# Changing a minibinder against a YbaK domain protein

A tyrosine, able to offer both an aromatic ring and a hydrogen bond, sits among lysines and arginines on our target, a bacterial YbaK/aminoacyl-tRNA synthetase-associated domain-containing protein. An 85-residue minibinder faces this site with two helices and the loop between them. Every structure and binding outcome here is computed, and none is measured.

Target sequence: MVYPTVIEMLEQSGAAFHIHDHVPVTTMDEATAKVPHLTHDLIKTVVFRIRHADWILAAVKGGDRIHYKKLAAALAVKRTDLRSIAPDQVESGLGFEVGGVGPFPVRSDIRIVFDEALRHAGTVFCGSGKNTQTVEIKMADLMALSGGRVYPITKPGR

Starting binder: MKKELEEVMEKLEDLVIELSDDDDGDVDDDHIFFLRKYVQKILNGEPLTKEEYEKLRKMFGPNYEKVKEFIQYAEYIVNKAKKNQ

Predicted starting complex, target first:
Amino acid sequence: MVYPTVIEMLEQSGAAFHIHDHVPVTTMDEATAKVPHLTHDLIKTVVFRIRHADWILAAVKGGDRIHYKKLAAALAVKRTDLRSIAPDQVESGLGFEVGGVGPFPVRSDIRIVFDEALRHAGTVFCGSGKNTQTVEIKMADLMALSGGRVYPITKPGR
Amino acid sequence: MKKELEEVMEKLEDLVIELSDDDDGDVDDDHIFFLRKYVQKILNGEPLTKEEYEKLRKMFGPNYEKVKEFIQYAEYIVNKAKKNQ
């Protein structure tokens, strides 16, 4: 149950934000189908783990694909040490609901990485910890709040 | 049994690396998410439905045969474990 911690972080940051209530969604395709009005500038946060080490929250534009080799390079680890995380491990390991992951350092063993394409984004939508609630916030404020580092971590366009 | 399940999980990671690092493929983070979800369902002893197989086919396209072969391997290991109970 990370949602209260996420809300506390947002409130303590002093940033302007808005919480949008919606039906449960767990994938970007489902979000596009069920809540299309919230998918403009939606960011996707994917959970990885470095083998026997920190959790990684990698945030990218919702239409982009993560380049796992670039992400490993940004983290200075071997590609084989970087693992994406199964749904049950996201909830049991971090307390985010599947579909509700956002780039919030709710624990000290979490590292946040943002894709370079987000550096100059304006207002974005991201997970809140719950898959029924989406955070609207300026990207600059989200980056400042999270303390995440910025690297090019996406594949070339399709 | 325990060693066989560990081998299934290591082979899954090899497959995930192959699929995610294929620049020619159209594999997405959501595709990997569903692959892991369905493999967990199989490891829990529940077979995939026709609809779930069709979803994997659509998601993985030209990579579907690799995914299907792994799914069948995982089902075989689980069924073997059930017979040895």
């Amino acid at each position: 149950m990370v949602y209260p911690t996420v809300i506390e972080m947002l409130e303590q940051s002093g940033a302007a934000f808005h919480i949008h209530d919606h039906v449960p969604v767990t994938t970007m395709d489902e979000a596009t189908a069920k809540v299309p009005h919230l998918t403009h500038d939606l960011i996707k946060t994917v959970v990885f783990r470095i083998r026997h080490a920190d959790w990684i929250l990698a945030a990218v534009k919702g239409g982009d694909r993560i380049h796992y080799k670039k992400l490993a390079a940004a983290l200075a680890v071997k590609r084989t040490d970087l693992r994406s995380i199964a749904p049950d491990q996201v909830e049991s390991g971090l307390g985010f609901e599947v579909g509700g992951v956002g780039p919030f350092p709710v624990r000290s063993d979490i590292r946040i990485v943002f894709d370079e394409a987000l550096r100059h984004a304006g207002t974005v939508f991201c997970g809140s910890g719950k898959n029924t609630q989406t955070v609207e916030i300026k990207m600059a404020d989200l980056m400042a709040l999270s303390g995440g580092r910025v690297y090019p971590i996406t594949k070339p366009g399709r | 049994m325990k060693k066989e399940l560990e081998e299934v999980m290591e082979k899954l990671e090899d497959l995930v690396i192959e699929l995610s690092d294929d620049d020619d493929g159209d594999v997405d983070d959501d595709h990997i998410f569903f692959l892991r979800k369905y493999v967990q369902k199989i490891l829990n002893g529940e077979p995939l439905t026709k609809e779930e197989y069709e979803k994997l086919r659509k998601m993985f396209g030209p990579n579907y045969e690799k995914v299907k072969e792994f799914i069948q391997y995982a089902e075989y290991i689980v069924n073997k474990a059930k017979k040895n109970q």

Each mutant is compared with the running best, initially the starting binder. Residues named by letter and number belong to the target unless identified as the binder's.

## D to N at position 23

Q: What does D to N at position 23 mean for target engagement?

A: Much weaker engagement is predicted. The loop aspartate only grazes H67, and the mutant cannot be placed reliably. Negative charge may matter near this basic surface, but that faint contact does not explain so large a loss.

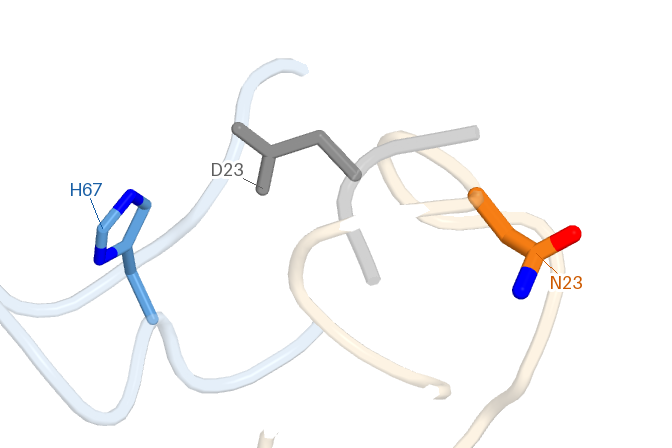
D to N at position 23 beside H67, with the old side chain gray, the new one orange and the target blue. Dashes in these pictures mark polar contacts in a single prediction; only those that persist from model to model count as bonds in the text.

## D to E at position 30

Q: Which binds more strongly, the mutant with D to E at position 30 or the running best?

A: Neither; they are predicted to be equivalent. Both acids, on the second helix, hydrogen-bond to the backbone of M28. Glutamate also rests against M28 but approaches the target's negative D29, so the effects may cancel.

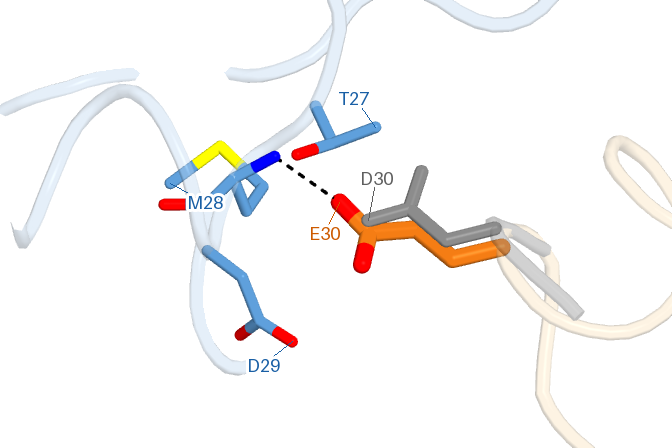
D to E at position 30, with the target's T27, M28 and D29.

## D to R at position 28

Q: Would D to R at position 28 be preferred over the running best?

A: No, the running best is predicted to bind better. The loop aspartate lies against R65 and forms a salt bridge with R158. The mutant has no dependable pose, perhaps because those arginines repel a third.

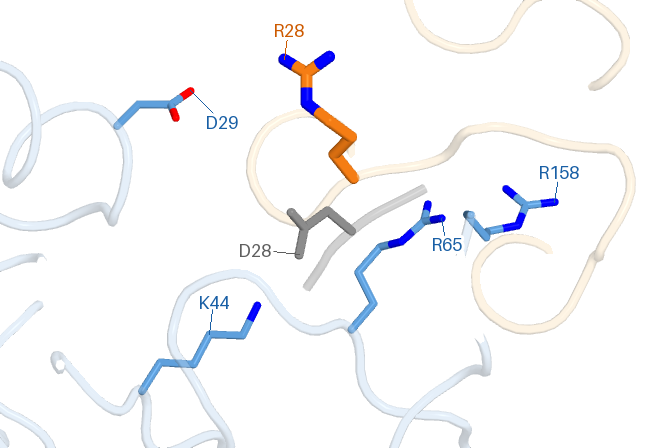
D to R at position 28, with the target's K44, R65 and R158.

## V to A at position 27

Q: Would V to A at position 27 disrupt binding?

A: Yes, modelled binding weakens. Valine merely brushes R65 and K155, and the mutant's placement is uncertain, so the contacts offer little explanation.

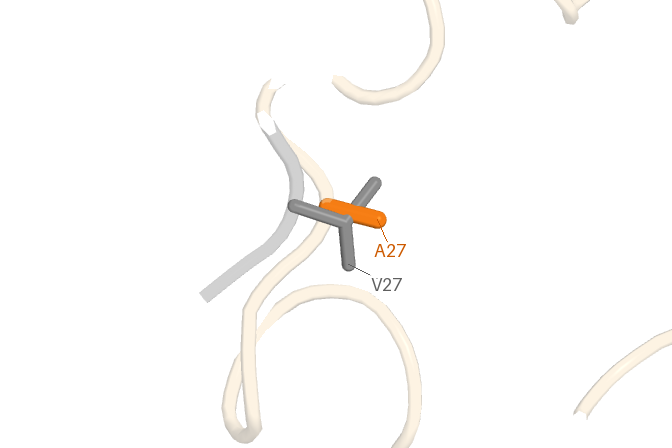
V to A at position 27, with no target residue near enough to draw.

## R to Q at position 36

Q: Is R to Q at position 36 likely to hurt the interaction?

A: No, it is predicted to help, and the change is kept. On the second helix, arginine hydrogen-bonds to S84 and lies along S84, I85 and A86. Glutamine retains a bond to S84 and contact with A86, while the first helix gains contacts with R51, T80 and S84. A shorter, neutral side chain may let the binder settle better.

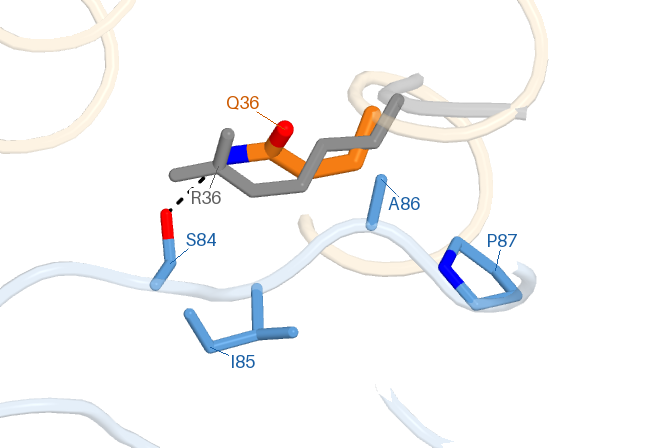
R to Q at position 36, with S84 through P87.

## M to R at position 9

Q: Would M to R at position 9 hurt the binder's grip?

A: No, the computed grip improves, and this mutant becomes the running best. Methionine, on the first helix, has no lasting target contact, and arginine only skims R83. The binder's Q36 gains contact with I85, but the cause of the improvement is unclear.

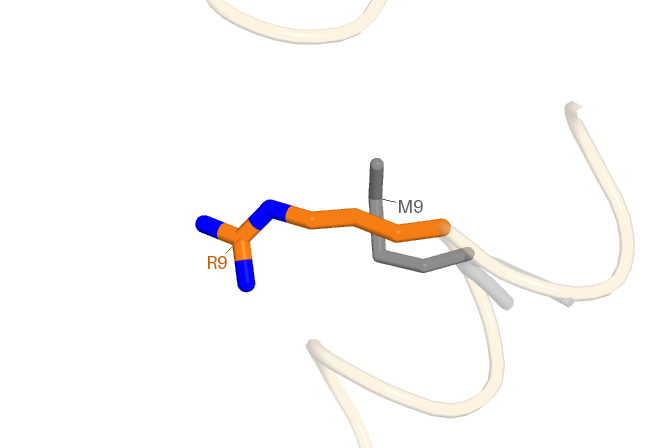
M to R at position 9, with no target residue near enough to draw.

## D to A at position 29

Q: What does D to A at position 29 do to engagement?

A: Weaker engagement is predicted. This second-helix aspartate forms a salt bridge with K44, hydrogen-bonds to Y68 and the I66 backbone, and touches V46 and I66. Alanine, lacking the carboxylate, keeps only the V46 contact.

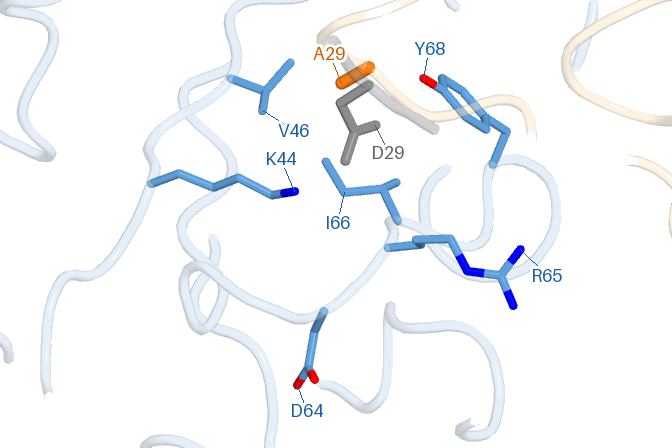
D to A at position 29, with K44, V46, I66 and Y68.

## D to L at position 29

Q: How does D to L at position 29 rank against the running best?

A: The running best is predicted to bind far more strongly. The mutant finds no convincing pose. Leucine probably pushes nonpolar bulk toward K44 and Y68 without replacing the aspartate's salt bridge or hydrogen bonds.

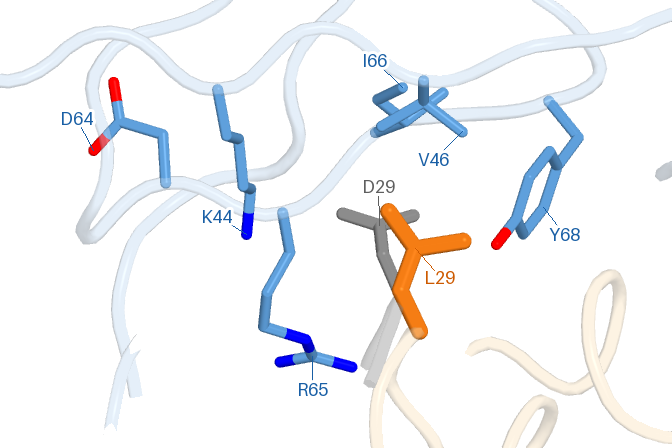
D to L at position 29, with K44, V46, I66 and Y68.

## D to Y at position 21

Q: Would D to Y at position 21 be preferred for engaging the target?

A: Yes, it is predicted to bind better and is carried forward. This first-helix position gives up a salt bridge with R79 but still lies against K69 and R79, and adds a backbone hydrogen bond to K69. The ring may suit their long aliphatic stems. Contacts also shift elsewhere, with the binder's D14 replacing its E10 in a salt bridge to R83.

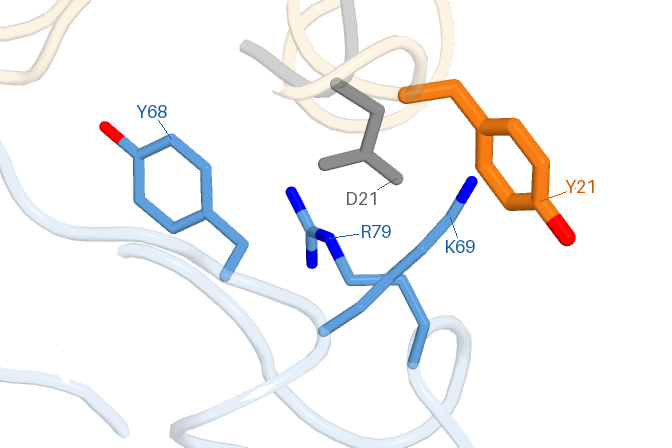
D to Y at position 21, with Y68, K69 and R79.

## D to S at position 28

Q: Would D to S at position 28 disrupt binding?

A: No, modelled binding looks undisturbed, and the running best stands. Both residues lean on R65. Since the acid is dispensable here, the earlier arginine probably suffers from its positive charge or bulk.

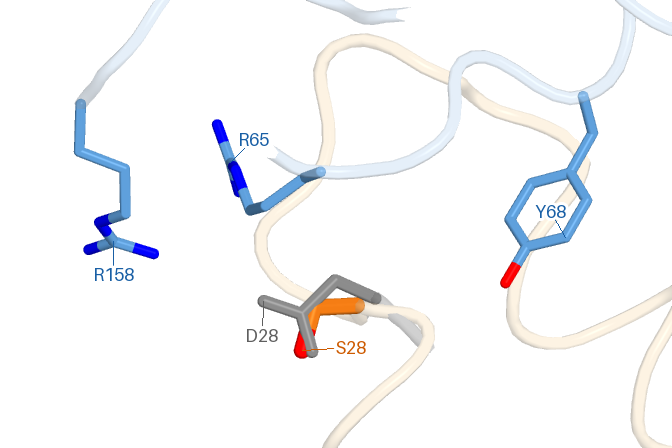
D to S at position 28, with R65, Y68 and R158.

## E to K at position 10

Q: Is E to K at position 10 likely to hurt the interaction?

A: No, the predicted interaction stays about the same. Lysine loses the glutamate's salt bridge from the first helix to R51 and finds no stable partner, suggesting that this bridge adds little.

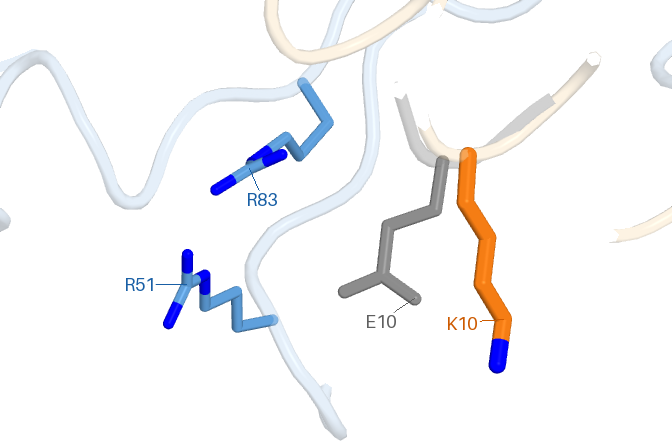
E to K at position 10, with R51 and R83.

## I to L at position 32

Q: Would I to L at position 32 hurt the binder's grip?

A: Yes, it is expected to weaken binding. Both isomers meet Y68 from the second helix, but the binder's Q36 loses contact with P87. Leucine's different branching may alter how the helix sits.

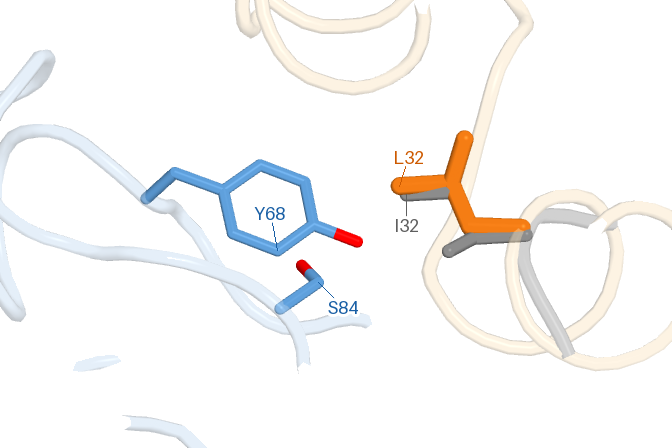
I to L at position 32, with Y68 and S84.

## D to S at position 23

Q: How does D to S at position 23 affect engagement?

A: Weaker engagement is predicted. In the running best, this aspartate now hydrogen-bonds to H67 and the backbones of Y68 and K69, and through its own backbone to K155. Of these bonds, serine keeps only the one to K69. Together with the asparagine result, this suggests that the site needs a carboxylate.

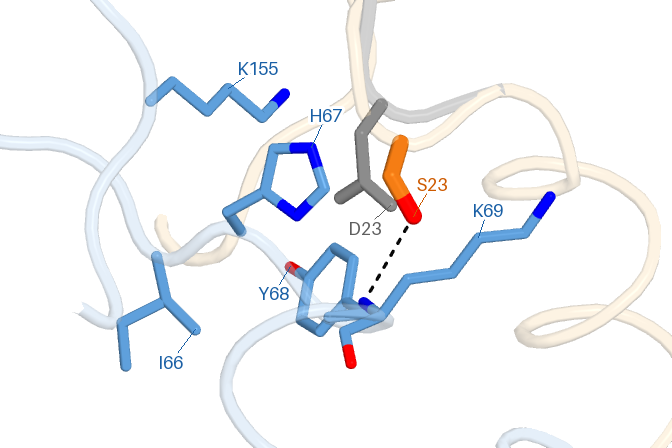
D to S at position 23, with H67, Y68, K69 and K155.

## I to L at position 17

Q: Which binds more strongly, the mutant with I to L at position 17 or the running best?

A: Neither; their predicted binding is similar, so isoleucine stays. From the first helix, it nestles against R79, T80 and R83. Leucine keeps the first two contacts, which apparently suffices.

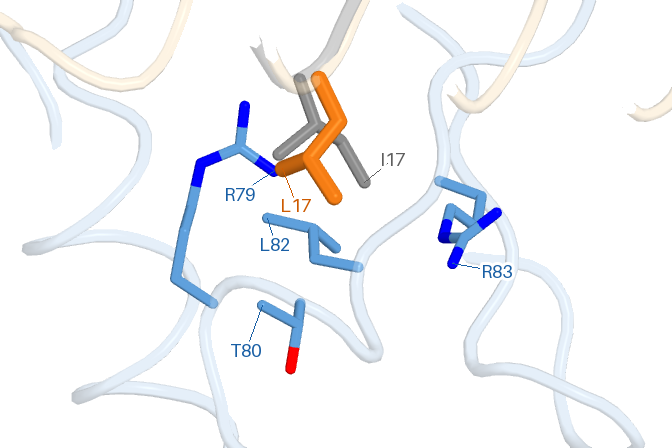
I to L at position 17, with R79, T80, L82 and R83.

## I to Q at position 17

Q: Would I to Q at position 17 be preferred over the running best?

A: No, the running best is computed to bind better. Glutamine hydrogen-bonds to the backbones of R79 and L82 and still touches R83, but loses the packing against R79 and T80. Given that leucine is tolerated, nonpolar contact seems worth more here than those bonds.

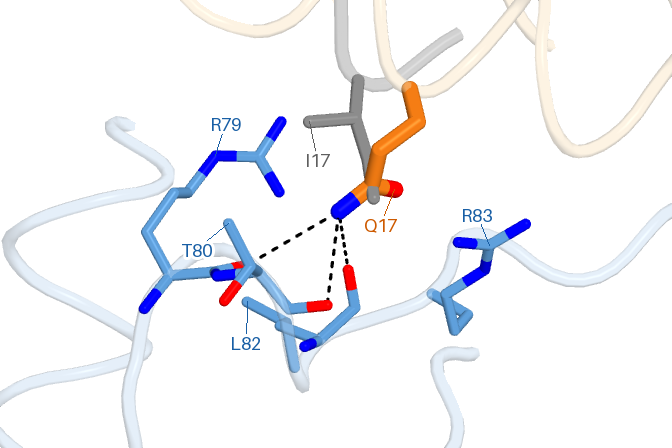
I to Q at position 17, with R79, T80, L82 and R83.

## Q to I at position 40

Q: Would Q to I at position 40 disrupt binding?

A: No, it enhances predicted binding, and the change is kept. On the second helix, glutamine touches only D88, whereas isoleucine also reaches P87. Proline's nonpolar ring plausibly suits a hydrophobic neighbor.

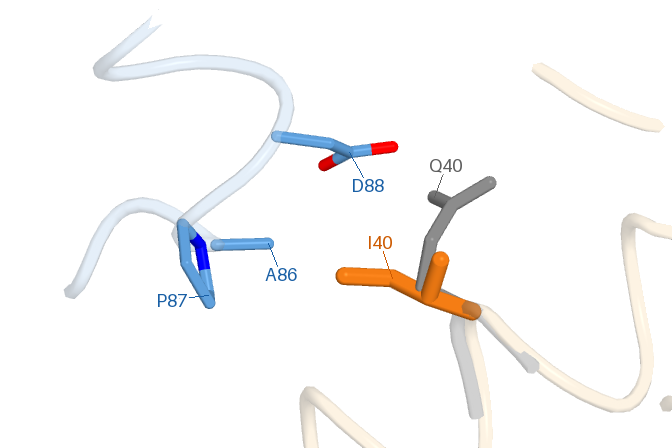
Q to I at position 40, with A86, P87 and D88.

## E to A at position 10

Q: Is E to A at position 10 likely to hurt the interaction?

A: No, the predicted interaction holds steady, and glutamate stays. Alanine drops the R51 salt bridge, and the binder's R9 loses contact with Q89. As with lysine, the bridge looks expendable.

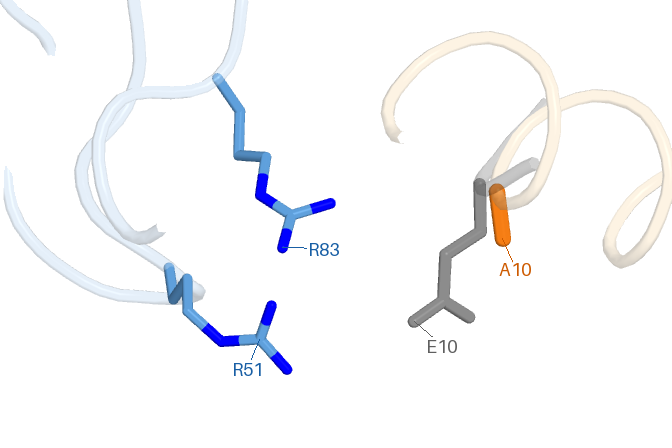
E to A at position 10, with R51 and R83.

## What this target wants

The overall best carries M to R at position 9, D to Y at position 21, R to Q at position 36 and Q to I at position 40. It is predicted to bind far better than the start, with a confidently modelled interface in which the binder's R9 forms a salt bridge with D88.

Final binder: MKKELEEVREKLEDLVIELSYDDDGDVDDDHIFFLQKYVIKILNGEPLTKEEYEKLRKMFGPNYEKVKEFIQYAEYIVNKAKKNQ

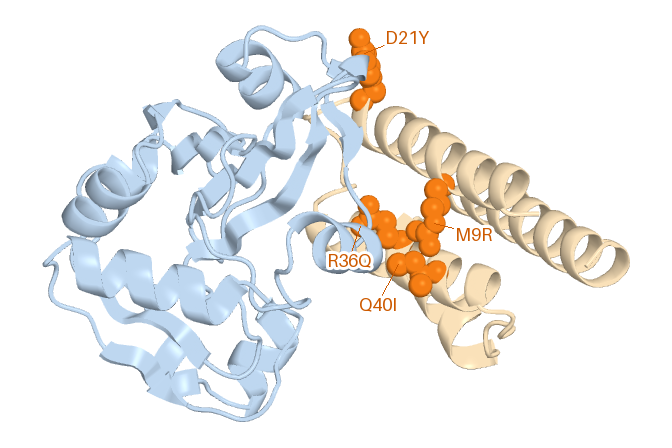
The whole final complex, with the target pale blue, the binder pale orange and the changed side chains as orange spheres.

The predictions favor aspartates at positions 23 and 29, which bond around Y68, the latter also pairing with K44. They favor nonpolar packing as well: isoleucine or leucine at 17, tyrosine at 21, and isoleucine at 32 and 40. Glutamine is preferred to arginine at 36, and, for less clear reasons, arginine to methionine at 9 and valine to alanine at 27.

Position 10 appears tolerant, 30 accepts either acid, and 28 accepts serine. The predictions argue against removing the carboxylate at 23 or 29, and against arginine at 28, glutamine at 17 or leucine at 32. Even on this basic surface, they favor a few precisely placed acids and well-fitting side chains over keeping every salt bridge.